The target is translation initiation factor 6 from a Thermoplasmata archaeon.

Target sequence: MPVGRALFGGSPYLGVHLRATDSAAILPPSTPAALQHEVERLLGVRAHRTTVCDSELVGPLLAMNSNGAVVGDTIDVVERAVLERIVPVVVIRARQNALGNNLLANDHGALAHPELSDVAIGKIAEALGVPVHRGTLGGLGTVGMAGLATNRGVVVHPKATEHEVAFAGEVLGVPVHRSTANFGVPVVGACAIANSRAFITGRPTTPVEISHLQEGLAIFD

Starting nanobody, numbered sequentially along the chain: EVQLVESGGGLVQPGGSLRLSCAASGRFFRAFALAWFRQAPGQEREFVAGISTLRDSTLYADSVRGRFTNSRDNSKNTLYLQMNSLRAEDTAVYYCAAAYSIELSGLPDESSFSYWGQGTLVTVSS

Co-folded model of the target and the binder:
């Protein structure tokens, strides 16, 4: 079954602590071994343990796809070395330095926080190897938490407008669906991690929400 | 390392057609916004046609709209400019330009682009 439910140390906000792609998962050092095994088993990738910018909140601080990773300028050499074993790492200097909050990316494109500068957008596009366009989801500029993207589908904030949904689909190159997770939480990217093979969502996620996530992420057995 | 190389320039009679190509090297051609500029002798470079990373986001200068067609082939890392109904005032050196993910709104000037080819000469003459 390519669906999991979990907690990170009692927290249902898996996307705040973890980051995953089709090639790797990035977990903070405090991640329980059982959760690491579940991530590796379900998503079919190796997990790598590191902080990002001296924080265990990997999700908000790291944006990553199969081509590259972008992080803020407080990344240290040890953290960078772990990530560099997977993909090239580019450091972005921006006021909006929580790059994982501010980017929603796959291998086709990326949505970016509207307040990121043109210089930052260009560097992110070069790093991730995909077009990057500013947008919102449900009116939120923190698109990396307001949405959850894979190379097969995207799930976004339930208050995303038709324009936001259409634009996200155009940029990310995959179908877009609206849903909640964790029993009504609208920022689905904070609730779950996913790749093309599977997703793992917070334990409070209801059976209806799981069905919506399966449809939206094109995760079928 | 991004490099852009134009080709396809030459001498053509008024009313004729010519197809320019711009071959790009580098890792992420899909991530480029791409444009053609041209420069007649003694003039500033002027925007001709642009194509964003989103396929249906094309932009043309008024002087070429309806006559020129800009297109990209991501599998060949190539930008094309099909020029039809050529006129003497189209005589110029044509340059290919690229930038990562800029928005092509309004008429972009040359400062919007980071990478440039060396140009190919188009001469429209009887």
């Amino acid at each position: 079954m390519p669906v999991g439910r979990a907690l990170f140390g009692g927290s249902p906000y898996l996307g705040v602590h973890l980051r995953a792609t089709d090639s790797a998962a990035i977990l903070p050092p405090s991640t329980p071994a059982a959760l690491q095994h579940e991530v590796e088993r379900l998503l079919g990738v190796r997990a790598h343990r590191t902080t990002v910018c001296d924080s265990e909140l990997v999700g908000p601080l790291l944006a990553m796809n199969s081509n590259g990773a972008v992080v803020g300028d407080t990344i240290d050499v040890v953290e960078r070395a772990v990530l560099e074993r997977i993909v090239p790492v580019v450091v972005i200097r921006a006021r909006q330095n929580a790059l994982g909050n501010n980017l929603l990316a796959n291998d086709h494109g990326a949505l970016a926080h509207p307040e990121l500068s043109d210089v930052a957008i260009g560097k992110i596009a070069e790093a991730l190897g995909v077009p990057v366009h500013r947008g919102t989801l449900g009116g939120l500029g923190t698109v990396g938490m307001a949405g959850l993207a894979t190379n097969r589908g995207v799930v976004v904030h339930p208050k995303a407008t038709e324009h936001e949904v259409a634009f996200a689909g155009e940029v990310l190159g995959v179908p877009v669906h609206r849903s909640t997770a964790n029993f009504g939480v609208p920022v689905v990217g904070a609730c779950a991690i996913a790749n093309s093979r599977a997703f793992i969502t917070g334990r409070p996620t209801t059976p209806v929400e799981i069905s919506h996530l399966q449809e939206g992420l094109a995760i079928f057995d | 390392e991004v490099q852009l190389v134009e080709s396809g320039g030459g001498l053509v009679q008024p009313g004729g057609s010519l197809r320019l190509s711009c071959a790009a090297s580098g890792r992420f051609f899909r991530a480029f916004a791409l444009a053609w500029f041209r420069q007649a002798p003694g003039q500033e470079r002027e925007f001709v046609a642009g194509i964003s990373t989103l396929r249906d986001s094309t932009l043309y200068a008024d002087s070429v709209r309806g006559r020129f067609t800009n297109s990209r082939d991501n599998s060949k890392n190539t930008l094309y400019l099909q020029m039809n109904s050529l006129r003497a005032e189209d005589t110029a050196v044509y340059y290919c330009a690229a930038a990562y993910s800029i928005e092509l709104s309004g008429l972009p000037d040359e400062s919007s682009f980071s990478y440039w080819g060396q140009g190919t000469l188009v001469t429209v003459s009887s």

All structures and binding effects described here were predicted by computer, not measured in the laboratory.

## Mutant 1: Gly106Arg

Gly106Arg, in the nanobody's CDR3, left computed binding about level. Where glycine had made no lasting contact, arginine formed a salt bridge with Asp118 on a target helix. Pairing these opposite charges brought no clear gain, so the starting sequence remained the working design.

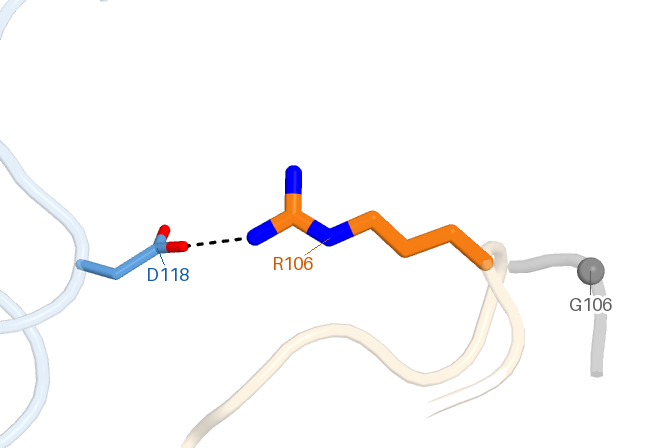
Gly106Arg beside target Asp118, with old side chains gray, new ones orange and target residues blue. Throughout, dashed lines are the polar contacts of just the one model drawn; a bond that most other predictions lack is treated as absent in the text.

## Mutant 2: Arg30Phe

Arg30Phe was expected to hurt and was dropped. In CDR1, arginine had rested against the target's loop residue His108 and hydrogen-bonded to its backbone. The mutant could not be placed reliably, perhaps because a phenylalanine side chain cannot donate that bond.

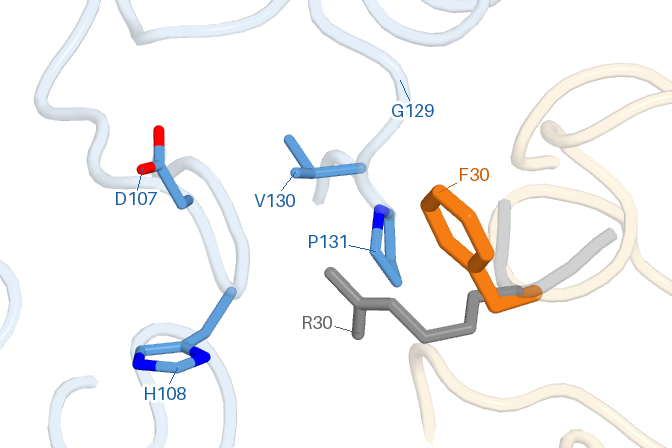
Arg30Phe overlaid on the earlier pose, near target Asp107, His108 and Pro131.

## Mutant 3: Arg30Gly/Ala31Asp/Asp56Ser

With Arg30Gly/Ala31Asp/Asp56Ser, computed binding went down, and the docking became uncertain. The discarded mutant removed the side chain that held target His108 and put a charge where Ala31 had touched hydrophobic target Val130. Either could have been costly, though neither was isolated. Asp56, in CDR2, had had no consistent partner.

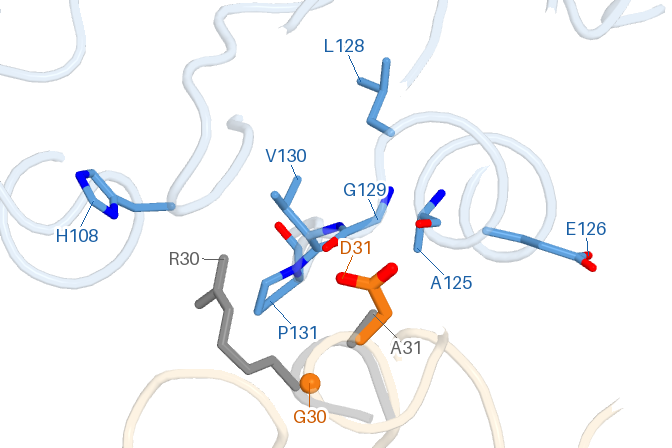
Arg30Gly and Ala31Asp overlaid on the earlier pose, near target His108 and Val130.

## Mutant 4: Ser101Lys

The modelled interface deteriorated with Ser101Lys, which was not kept. This CDR3 serine had made no persistent contact, and the mutant's placement was unreliable, so the contacts offered no explanation. A long, charged side chain may simply have fitted poorly.

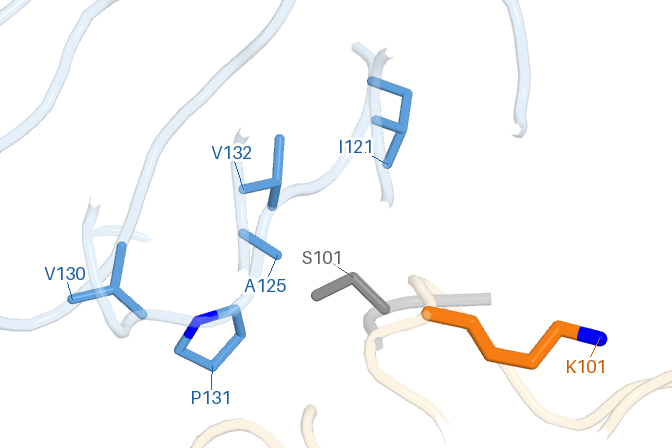
Ser101Lys near target Ile121, Ala125 and Val132.

## Mutant 5: Arg30Lys

Arg30Lys made little difference to computed binding and was not adopted. Lysine gave up arginine's contacts with target His108 but hydrogen-bonded to the backbone of neighbouring Asp107. Together with the phenylalanine result, this suggested that the target loop favors a long, positively charged donor.

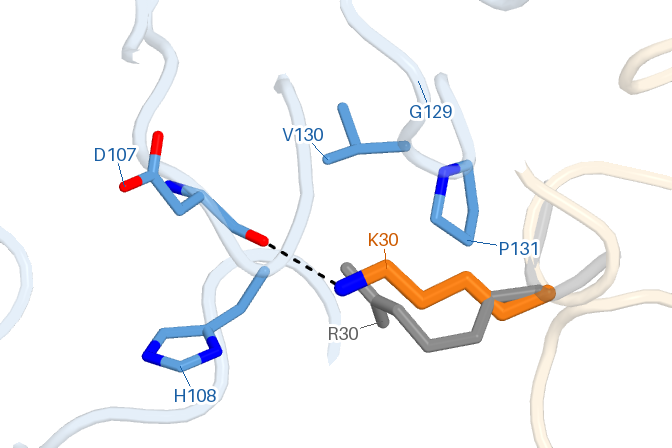
Arg30Lys beside target Asp107 and His108.

## Mutant 6: Phe28Leu/Leu54Lys/Asp56Glu

Phe28Leu/Leu54Lys/Asp56Glu was expected to hurt and was set aside without a dependable pose. Phe28, in CDR1, had lain against target Asn67, Glu126 and Gly129, while Leu54, in CDR2, had covered target His133, Glu170 and Val171. Losing the aromatic ring or charging a partly hydrophobic contact could explain the decline, but neither could be separated from the mutation at noncontacting Asp56.

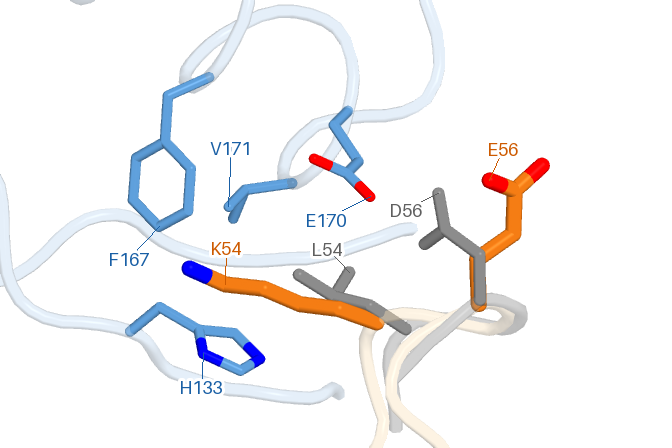
Leu54Lys and Asp56Glu overlaid on the earlier pose, near target His133, Phe167, Glu170 and Val171.

## Mutant 7: Tyr100His

Computed binding fell with Tyr100His, so tyrosine stayed. Its CDR3 ring had lain along a target helix at Gly122, Ala125 and Glu126, where small glycine and alanine leave room for a broad side chain. Histidine gave no trustworthy pose, possibly because its smaller, more polar ring covered this surface less well.

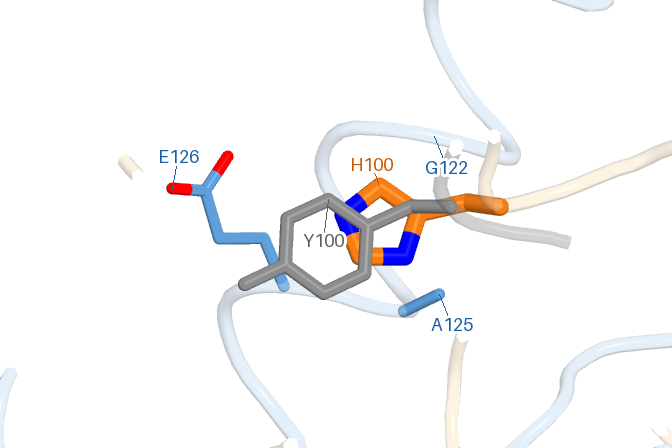
Tyr100His beside target Gly122, Ala125 and Glu126.

## Mutant 8: Ala33Thr

Ala33Thr was expected to help and entered the working design. Neither residue at this CDR1 position consistently touched the target, so contacts did not explain the gain. Threonine may have supported the binding loops from within the nanobody.

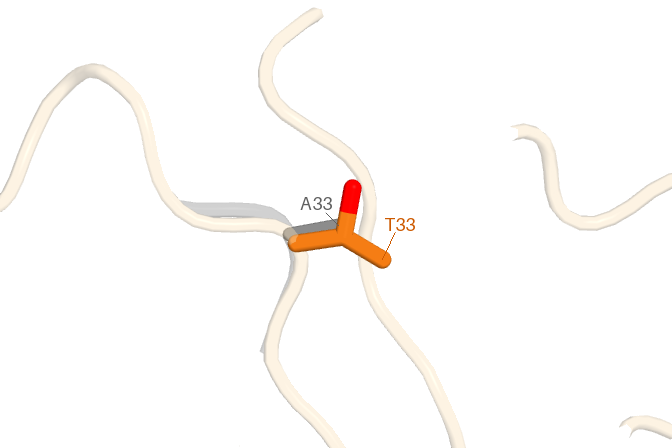
Ala33Thr, with no target residue close enough to draw.

## Mutant 9: Gly106Arg

Added to the Thr33 design, Gly106Arg again left computed binding essentially unchanged and was not retained. This time arginine, like glycine, found no regular partner, suggesting that its earlier bridge to target Asp118 was easily lost.

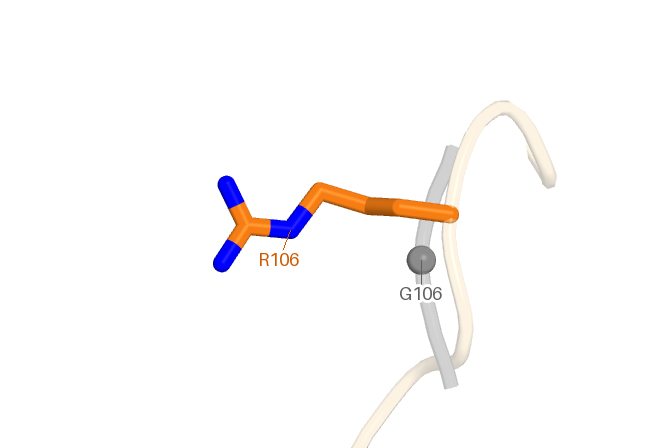
Gly106Arg, with no target residue within drawing range.

## Mutant 10: Ile102Ala/Gly106Arg/Phe113Leu

The modelled interface improved with Ile102Ala/Gly106Arg/Phe113Leu, and all three CDR3 mutations joined the working design. Arg106 formed a salt bridge with target Asp118, while positions 102 and 113 made no sustained contact before or after. Elsewhere, nanobody Ser101 settled against Val132 on a target strand, Arg30 stopped leaning on target His108, and Glu103 came near the like-charged Asp118.

Because Gly106Arg alone had been neutral, the bridge could not simply take the credit. The smaller side chains may have let CDR3 rearrange.

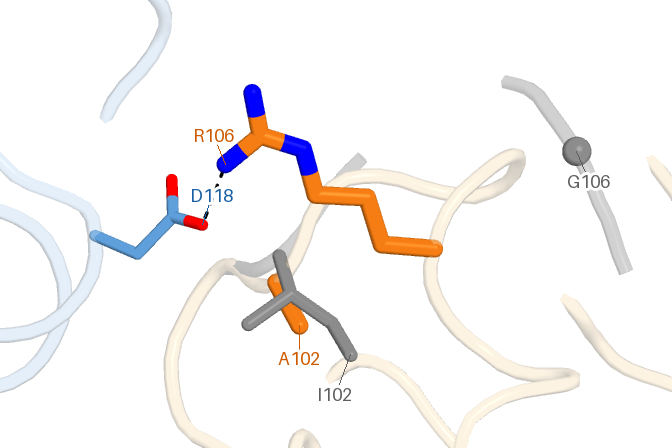
Gly106Arg and Ile102Ala with target Asp118, the old binder overlaid on the new pose.

## Mutant 11: Thr53Val

Thr53Val sent computed binding sharply down and was rejected. This CDR2 threonine had touched target Pro131 and hydrogen-bonded to His133 on the adjoining strand. Valine has nearly the same shape but a methyl in place of the hydroxyl, so the lost hydrogen bond probably explained why no reliable pose emerged.

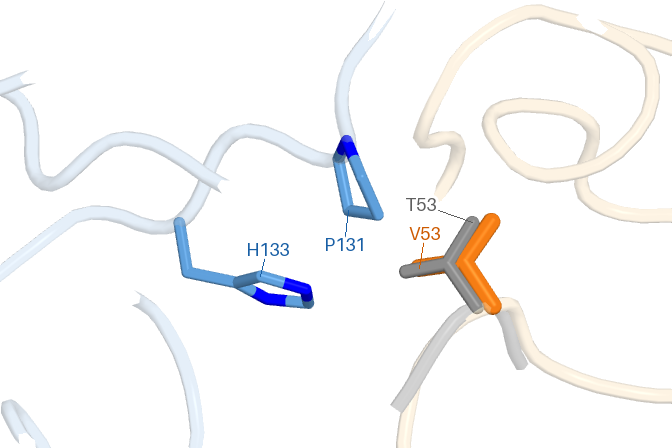
Thr53Val beside target Pro131 and His133.

## Mutant 12: Arg55Asn

Computed binding held roughly steady with Arg55Asn, and arginine stayed. It had only grazed Glu170 on a target helix, whereas asparagine sat against that residue and hydrogen-bonded to it. This CDR2 position appeared to accept either polar side chain.

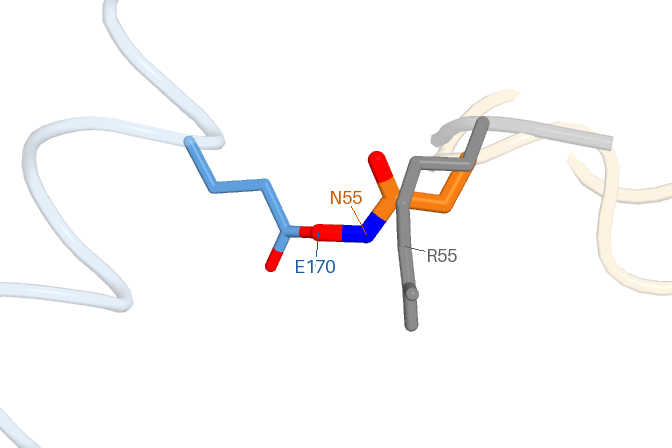
Arg55Asn beside target Glu170.

## Mutant 13: Phe28Leu/Tyr100Asn/Tyr115Ser

The modelled interface deteriorated severely with Phe28Leu/Tyr100Asn/Tyr115Ser, which could not be docked with confidence and was abandoned. It removed the rings that had met target Asn67 and Gly129 (Phe28), covered the Gly122–Glu126 helix face (Tyr100) and brushed Glu126 (Tyr115, in CDR3). The histidine result made Tyr100 a plausible contributor, but its share was unknown.

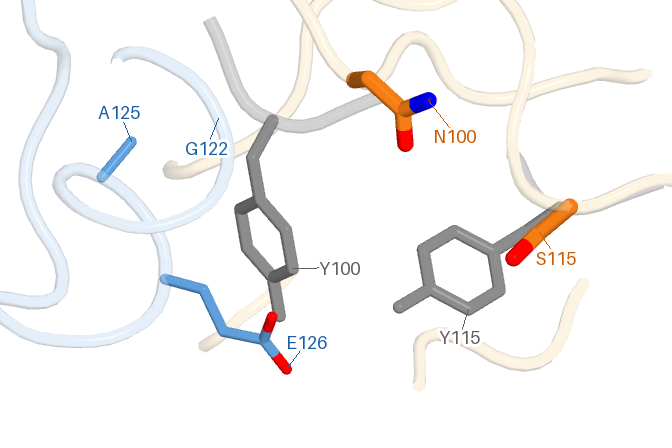
Tyr100Asn and Tyr115Ser overlaid on the earlier pose, near target Gly122, Ala125 and Glu126.

## Mutant 14: Ser52Gly

Ser52Gly raised computed binding substantially and was carried into the working design. Neither residue made a lasting target contact, so any explanation had to be indirect. Glycine may have freed space or backbone movement in CDR2, letting neighbouring Thr53 and Leu54 sit better.

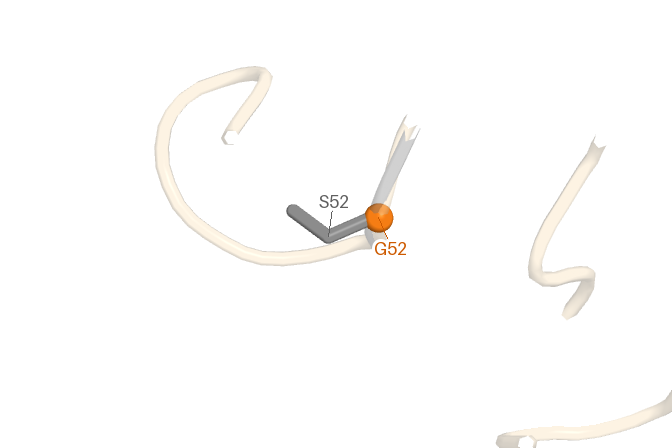
Ser52Gly, with no target residue near enough to show.

## Mutant 15: Ser114Asp

Ser114Asp was expected neither to help nor to hurt appreciably, and serine was kept. Neither side chain at this CDR3 position engaged the target, consistent with the added charge mattering little.

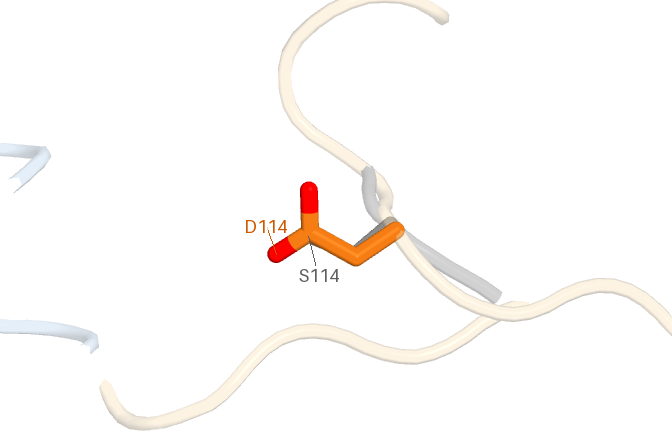
Ser114Asp, with no target residue close enough to appear.

## What the predictions favored

The best design was mutant 14, carrying Ala33Thr/Ser52Gly/Ile102Ala/Gly106Arg/Phe113Leu. Its interface was confidently modelled, and its computed binding far exceeded that of the starting nanobody.

Final sequence: EVQLVESGGGLVQPGGSLRLSCAASGRFFRAFTLAWFRQAPGQEREFVAGIGTLRDSTLYADSVRGRFTNSRDNSKNTLYLQMNSLRAEDTAVYYCAAAYSAELSRLPDESSLSYWGQGTLVTVSS

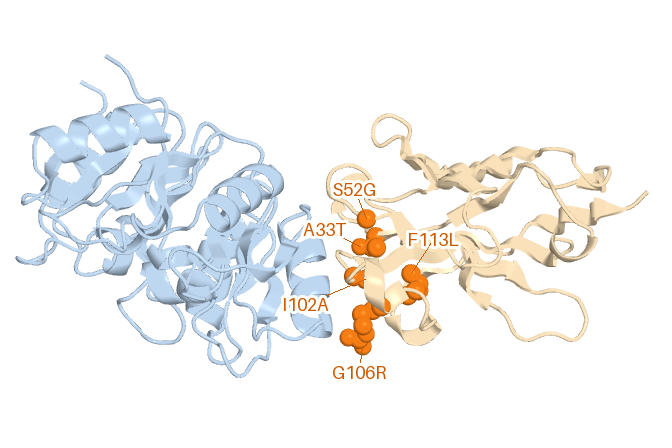
The final complex, with the target pale blue, the binder pale orange and side chains differing from the start as orange spheres.

The predictions favored a hydroxyl at nanobody position 53 for target His133, a broad aromatic ring at 100 over the Gly122–Glu126 helix, and a long, positive donor at 30 for the Asp107–His108 backbone. Nanobody Phe28 (on Asn67 and Gly129), Ala31 (on Val130 and Pro131) and Leu54 (on His133, Phe167, Glu170 and Val171) supplied further packing, though they were only mutated in combinations. Small, polar Ser101 finished hydrogen-bonded to the target's Val132 backbone.

Salt bridges joined nanobody Arg55, Glu103 and Arg106 to target Glu170, Arg134 and Asp118, respectively, although Glu103 also remained near Asp118 and gaining a polar contact alone did not guarantee improvement. The single mutations expected to help, Ala33Thr and Ser52Gly, lay just outside the contact surface.

Overall, the predictions favored tuning such supporting positions while avoiding a nonpolar replacement at 30 or 53, a smaller polar residue at 100, and a long, charged side chain at 101.